# Redesigning a minibinder against a Sodalis ankyrin repeat protein

The target is an ankyrin repeat domain-containing protein from Sodalis, possibly just one domain of it.

Target sequence: MTIQILLNHNDIDINRGDQLGFTPLMRAAQGNHHAAIAELLTHPAIAINLRNISGMSALSLAVERGHTEAVQQLLSVAGVTIQQRDNAGRTPLTLAQHGRHPRIAALLERYAADAAVPR

The starting design, an 85-residue helical minibinder: SNLTPEEKLQARLREEAKKLIATIRRMLMYVEDKGRGDPEIMREVARVKEQLDEVYDVPMPWEEIVRRLKKMRKTLRRLVKIVEQ

Structure prediction before any mutation:
Amino acid sequence: MTIQILLNHNDIDINRGDQLGFTPLMRAAQGNHHAAIAELLTHPAIAINLRNISGMSALSLAVERGHTEAVQQLLSVAGVTIQQRDNAGRTPLTLAQHGRHPRIAALLERYAADAAVPR
Amino acid sequence: SNLTPEEKLQARLREEAKKLIATIRRMLMYVEDKGRGDPEIMREVARVKEQLDEVYDVPMPWEEIVRRLKKMRKTLRRLVKIVEQ
Repeated sequence: MTIQILLNHNDIDINRGDQLGFTPLMRAAQGNHHAAIAELLTHPAIAINLRNISGMSALSLAVERGHTEAVQQLLSVAGVTIQQRDNAGRTPLTLAQHGRHPRIAALLERYAADAAVPR
Repeated sequence: SNLTPEEKLQARLREEAKKLIATIRRMLMYVEDKGRGDPEIMREVARVKEQLDEVYDVPMPWEEIVRRLKKMRKTLRRLVKIVEQ
């Protein structure tokens, strides 16, 4: 709801984090808000890999919460980082494994395998 | 620096909170792994996770954030001792 209002006022920094470093994309990912994620990702200035006070990106937050749809949306974006460690030393894959989110772990493993395919 | 004394205090509290959150998250994972077969431990873990979510989700002063994080760390220190017995 509030994300659409912010996007319609061109003077708003789409990447501005709150007191704890949560950007609009991080909040949408944490809440599994597919329409909000899709809208935010249409903006060419979107910074997909920013990190909050916990060292977590939007992808990390979606992974930790088990939000498979948000994870799929974020993995579709060129340049998304899947190996960045949070401040507790955990990658998105480790978060998925610890949280027992096997579908998300499989998505992350498939993404990593596709990026490694030689030509 | 050109920071006022109040701005310096808030920055110190933010850095303290950052370190406390990292510590709490490591302790949660450790306690959860060691105590996974104990329902009472897992209820305590879930309670601390809810408290951490409140810090993330509810706007509050840095002083209150740090106070809550220190309380969570104290709970987790007790749980660590329990799971290591």

The target's site combines loop residues, including Leu20, Phe22, Ile53, Asn87, Ala88 and Arg90, with helix residues such as Arg27, Arg65 and His98. Every structure and outcome here is a computed prediction, not a laboratory measurement. Each design modifies the running best, initially the starting sequence.

## Arginine 25 to methionine, glutamate 32 to glycine

In the binder's first helix, Arg25 touches target Met56 and forms salt bridges with Glu64 and Asp86, while Glu32 rests against target His98. What happens to binding with methionine and glycine in their places?

Result: Predicted binding improves, and both replacements carry forward. Met25 meets target Ser54, Asp86 and Ala88, while Gly32 makes no lasting contact. The salt bridges appear dispensable, though neither replacement can take sole credit.

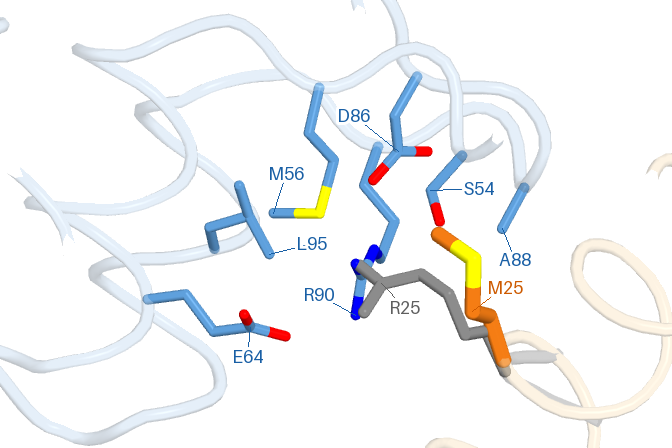
Arginine 25 to methionine near target Glu64, Asp86 and Ala88, with the old side chain gray, the new one orange and target residues blue. Only one of the repeated predictions is pictured each time, with dashes for its possible hydrogen bonds; the description keeps to bonds found in a majority of the models.

## Alanine 17 to arginine, methionine 60 to tyrosine

Binder Ala17 grazes target Ile53, and loop residue Met60 makes a backbone hydrogen bond to target Gln19. Do these replacements destabilize the association?

Result: Yes, it is predicted to be far less stable. No reliable binding arrangement emerges, so the cause is unclear.

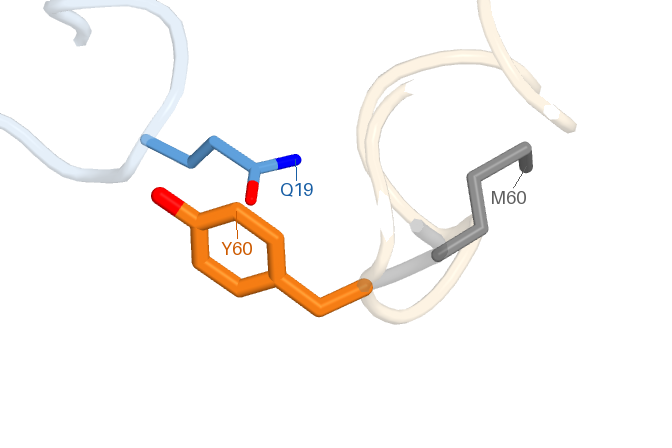
Methionine 60 to tyrosine, overlaid on the earlier pose beside target Gln19.

## Tyrosine 56 to methionine

Tyr56, in the binder's second helix, lies against target Phe22 and hydrogen-bonds to Ser54 and, through the backbone, Arg27. Does methionine make a stronger binder, a weaker one, or no change?

Result: A weaker binder, as modelled. Met56 touches target Leu20, Phe22 and Ile53 and keeps the backbone bond. Losing the ring or the Ser54 bond may explain the cost.

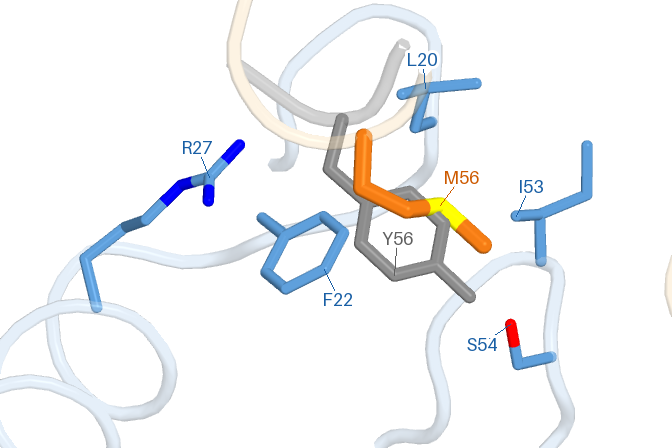
Tyrosine 56 to methionine among target Leu20, Phe22, Ile53 and Ser54.

## Arginine 26 to phenylalanine, valine 55 to tyrosine

Binder Arg26 leans on target Ala88, and Val55 brushes target Leu20. Is there a binding penalty for making both aromatic?

Result: Yes, a large predicted penalty. The binder cannot be placed with confidence, and either replacement could be responsible.

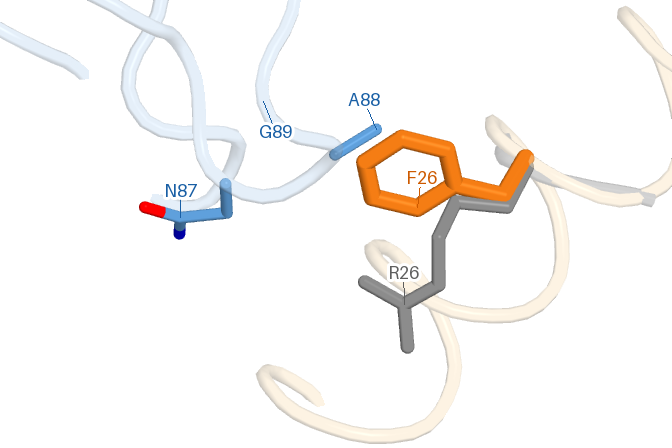
Arginine 26 to phenylalanine, overlaid on the earlier pose near target Asn87, Ala88 and Gly89.

## Arginine 26 to alanine, arginine 36 to lysine

Binder Arg26 contacts target Ala88, while loop residue Arg36 sits against the target's similarly charged Arg100. How does this pair of replacements rate?

Result: Most likely very harmful to predicted binding, with no dependable pose. Alanine removes far more than the conservative lysine does, but their effects are not separated.

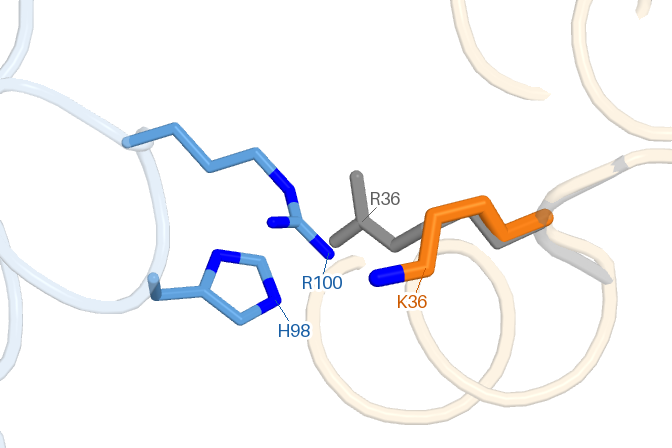
Arginine 36 to lysine, overlaid on the earlier pose near target His98 and Arg100.

## Arginine 26 to valine, tyrosine 56 to phenylalanine

Valine shortens the binder side chain touching target Ala88. Phenylalanine removes the hydroxyl from Tyr56, which contacts target Phe22, Arg27 and Ser54. Is the interaction likely to be reinforced?

Result: No, it is predicted to be badly undermined. The pose is uncertain, and this pairing cannot show whether phenylalanine alone is tolerated.

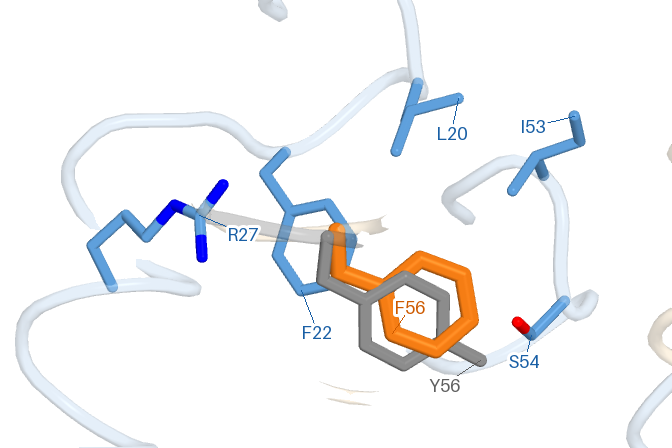
Tyrosine 56 to phenylalanine, overlaid on the earlier pose near target Phe22, Arg27 and Ser54.

## Lysine 18 to methionine, methionine 29 to threonine

Along the binder's first helix, Lys18 touches target Ile53, and Met29 spans target Arg90 and His98. What happens to binding when both are replaced?

Result: Predicted binding gets much weaker. Met18 retains Ile53, but Thr29 reaches only His98. The lost Arg90 contact is a plausible cause, although Met18 may contribute.

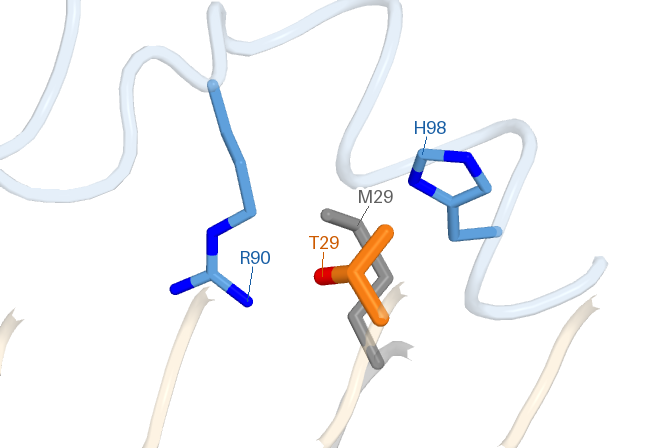
Methionine 29 to threonine beside target Arg90 and His98.

## Alanine 22 to serine

Ala22, in the binder's first helix, sits against target Asn87. Does serine make the association less stable?

Result: Yes, computed stability falls. Ser22 keeps the contact and adds a hydrogen bond to Asn87, which may not repay the cost of fitting a hydroxyl into a snug space.

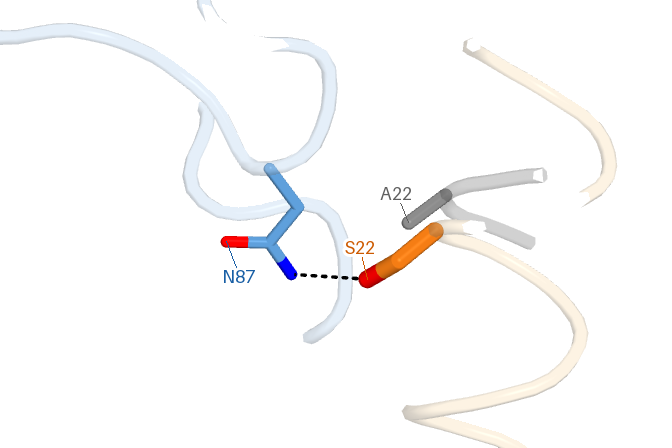
Alanine 22 to serine beside target Asn87.

## Alanine 22 to glutamine

Glutamine puts a longer polar side chain where binder Ala22 meets target Asn87. Stronger, weaker or unchanged?

Result: Far weaker in the prediction, with no convincing placement. There may be too little room for glutamine.

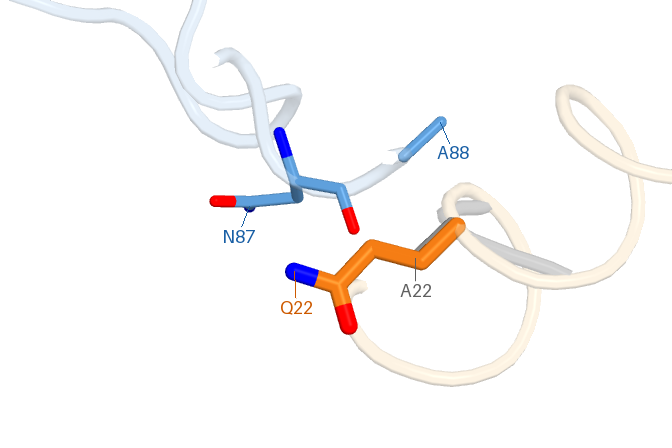
Alanine 22 to glutamine, overlaid on the earlier pose near target Asn87 and Ala88.

## Tyrosine 56 to leucine

Binder Tyr56 engages target Phe22, Arg27 and Ser54. Is there any penalty for a branched, nonaromatic replacement?

Result: Yes, a heavy predicted one. Leu56 keeps the Phe22 contact and Arg27 backbone bond but loses Ser54. As with methionine, hydrophobicity alone seems insufficient.

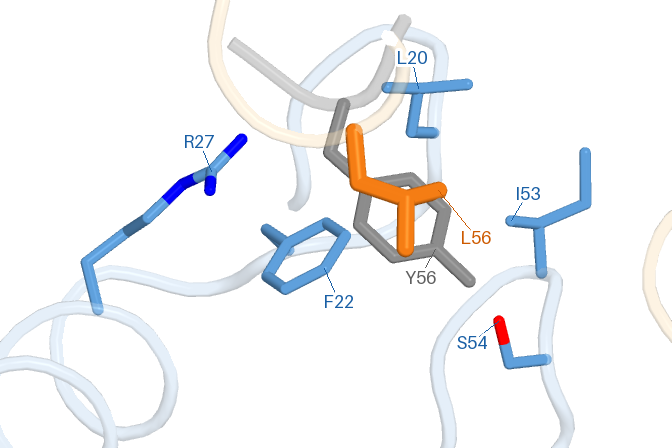
Tyrosine 56 to leucine near target Phe22, Arg27 and Ser54.

## Isoleucine 21 to leucine, alanine 22 to glutamine

Binder Ile21 rests on target Ile53 and Ser54, and Ala22 on target Asn87. How does replacing these neighbours rate?

Result: Very harmful to expected binding, leaving the pose unresolved. Glutamine alone does similar damage, so this says little about leucine.

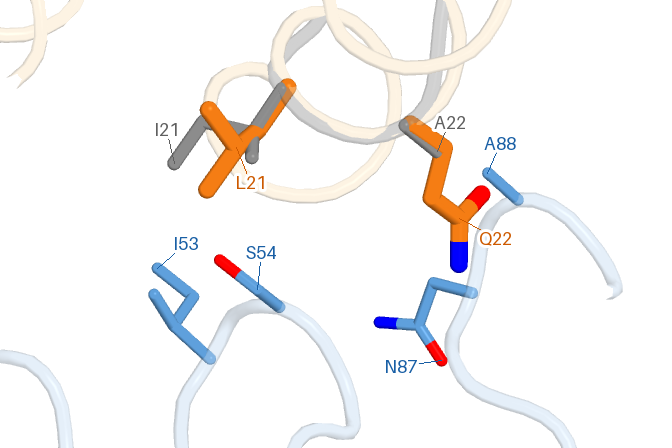
Isoleucine 21 to leucine and alanine 22 to glutamine, overlaid on the earlier pose near target Ile53, Ser54, Asn87 and Ala88.

## Aspartate 53 to leucine

Asp53, in the binder's second helix, forms a salt bridge with target Arg65. Is leucine likely to reinforce the interaction?

Result: No, the modelled interaction weakens. Leu53 only skims target Gln30 and Arg65, apparently a poor exchange for the charge pair.

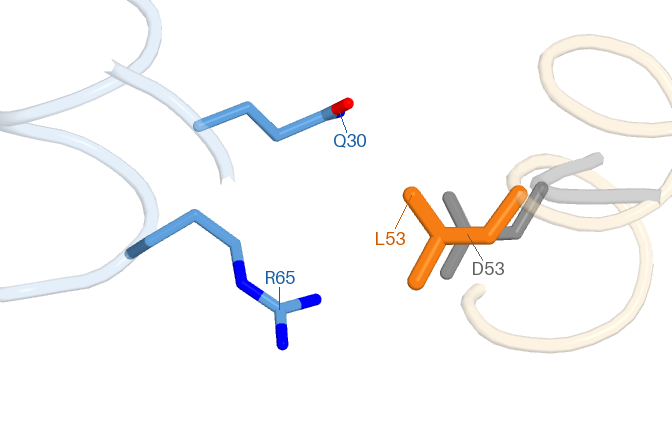
Aspartate 53 to leucine near target Gln30 and Arg65.

## Alanine 22 to valine

Binder Ala22 offers target Asn87 just a methyl group. What happens with valine?

Result: Predicted binding drops sharply, although Val22 still touches Asn87. Serine, glutamine and valine are all larger and less helix-favoring than alanine, and either property could matter.

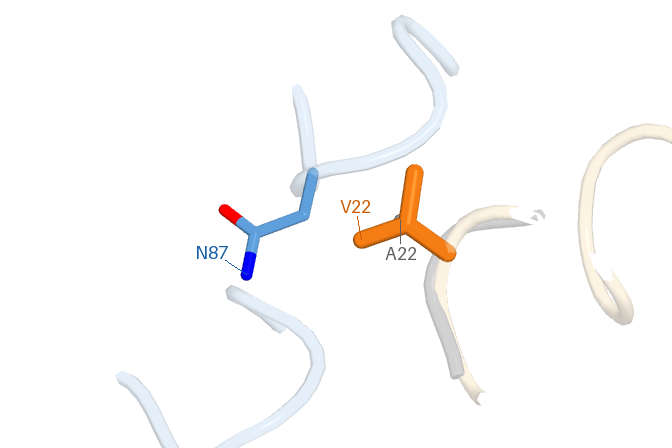
Alanine 22 to valine beside target Asn87.

## Methionine 60 to serine

The binder's loop residue Met60 hydrogen-bonds to target Gln19 through its backbone. Does serine destabilize the association?

Result: No, predicted stability is about the same, and the running best keeps methionine. Ser60 preserves the backbone bond, which probably explains the tolerance.

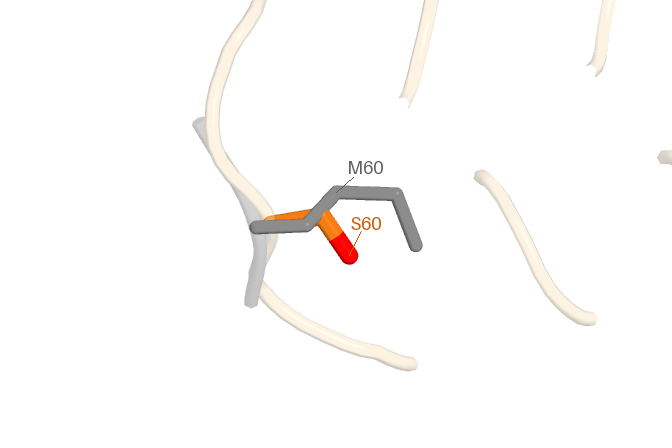
Methionine 60 to serine, with no target residue close enough to draw.

## Methionine 25 to aspartate

Binder Met25 lies against target Ser54, Asp86 and Ala88. Does a negative charge here give a stronger binder, a weaker one, or no change?

Result: A stronger predicted binder, which becomes the running best. Asp25 contacts target Arg90 and forms a salt bridge with it. That apparently outweighs both the nearby negative charge of target Asp86 and the loss of binder Tyr56's hydrogen bond to target Ser54.

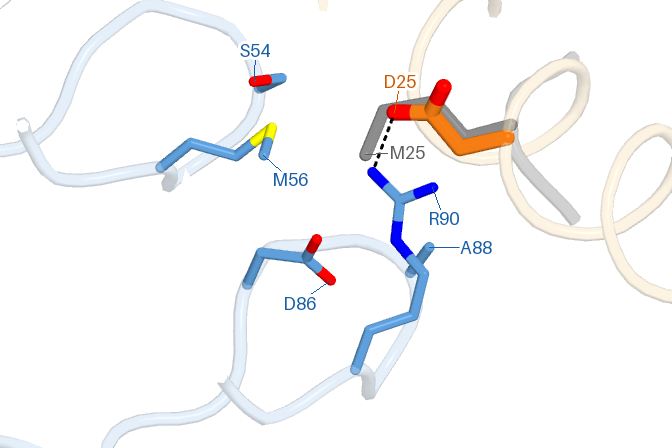
Methionine 25 to aspartate near target Ser54, Asp86 and Arg90.

## Arginine 26 to phenylalanine

In the running best, Arg26 touches target Ala88 and hydrogen-bonds to the backbone of Asn87. Is there a penalty for phenylalanine on its own?

Result: Yes, a large computed penalty. Phe26 scarcely reaches Ala88 and cannot donate the hydrogen bond, suggesting that this target loop suits arginine's reach and polar tip.

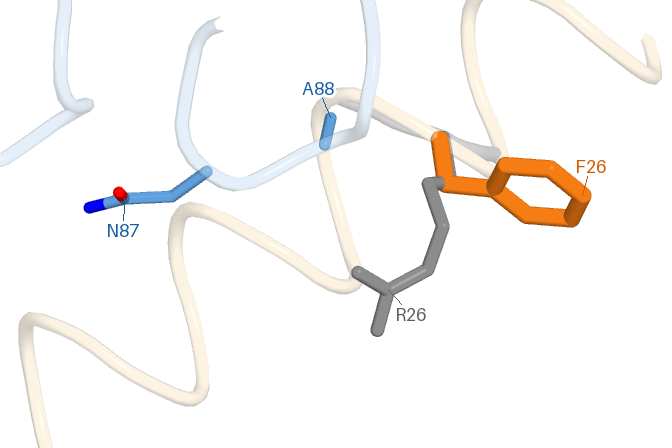
Arginine 26 to phenylalanine beside target Asn87 and Ala88.

## Leucine 28 to threonine

Leu28, in the binder's first helix, makes only glancing contact with target His98. Is threonine likely to reinforce the interaction?

Result: No, predicted binding stays about the same, and leucine is retained. Thr28 has no persistent target contact, so the position seems peripheral.

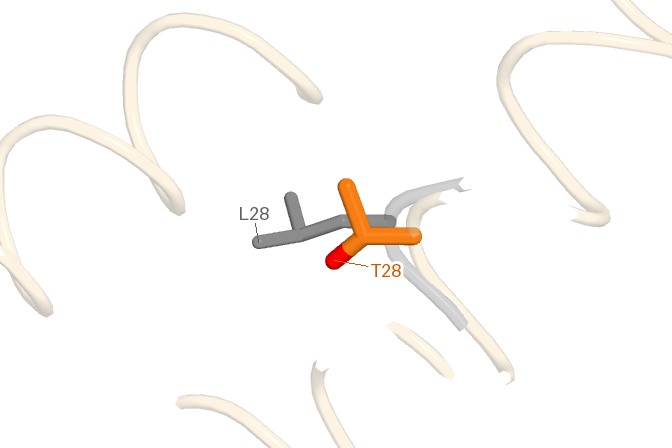
Leucine 28 to threonine, with no target residue close enough to draw.

## What this target wants from a binder

The best design carries arginine 25 to aspartate and glutamate 32 to glycine. It is predicted to bind far better than the start, with a confidently modelled interface.

Final sequence: SNLTPEEKLQARLREEAKKLIATIDRMLMYVGDKGRGDPEIMREVARVKEQLDEVYDVPMPWEEIVRRLKKMRKTLRRLVKIVEQ

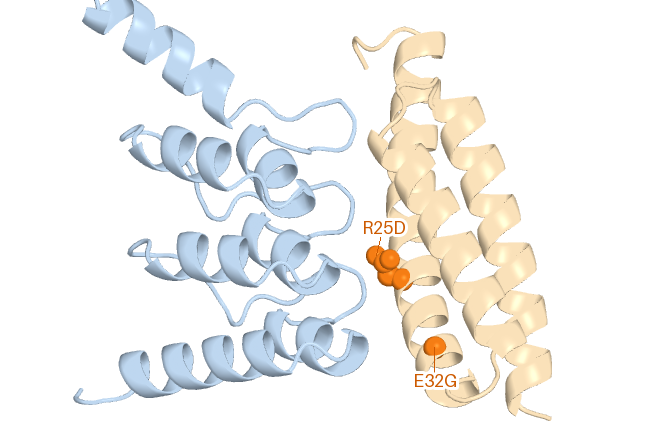
The final complex, with the target pale blue, the binder pale orange and side chains that differ from the start as orange spheres.

On the binder's first helix, the predictions favor a small alanine at 22 against target Asn87, aspartate at 25 paired with target Arg90, and arginine at 26 reaching target Asn87 and Ala88. Methionine at 29, spanning target Arg90 and His98, also looks preferable, though that evidence comes from a paired replacement. On the second helix, they favor an acid at 53 for target Arg65 and tyrosine at 56 against target Phe22. Its ring may matter most, since the best design lacks the Ser54 bond.

Other modelled contacts are never tested individually: binder Lys18, Ile21 and Trp62 gather around target Ile53, binder Asp33 hydrogen-bonds to target His98, and binder Asp57 pairs with target Arg27.

The predictions argue against enlarging binder position 22, giving up arginine at 26, trading the salt bridge at 53 for a hydrophobic side chain, or putting an aliphatic residue at 56.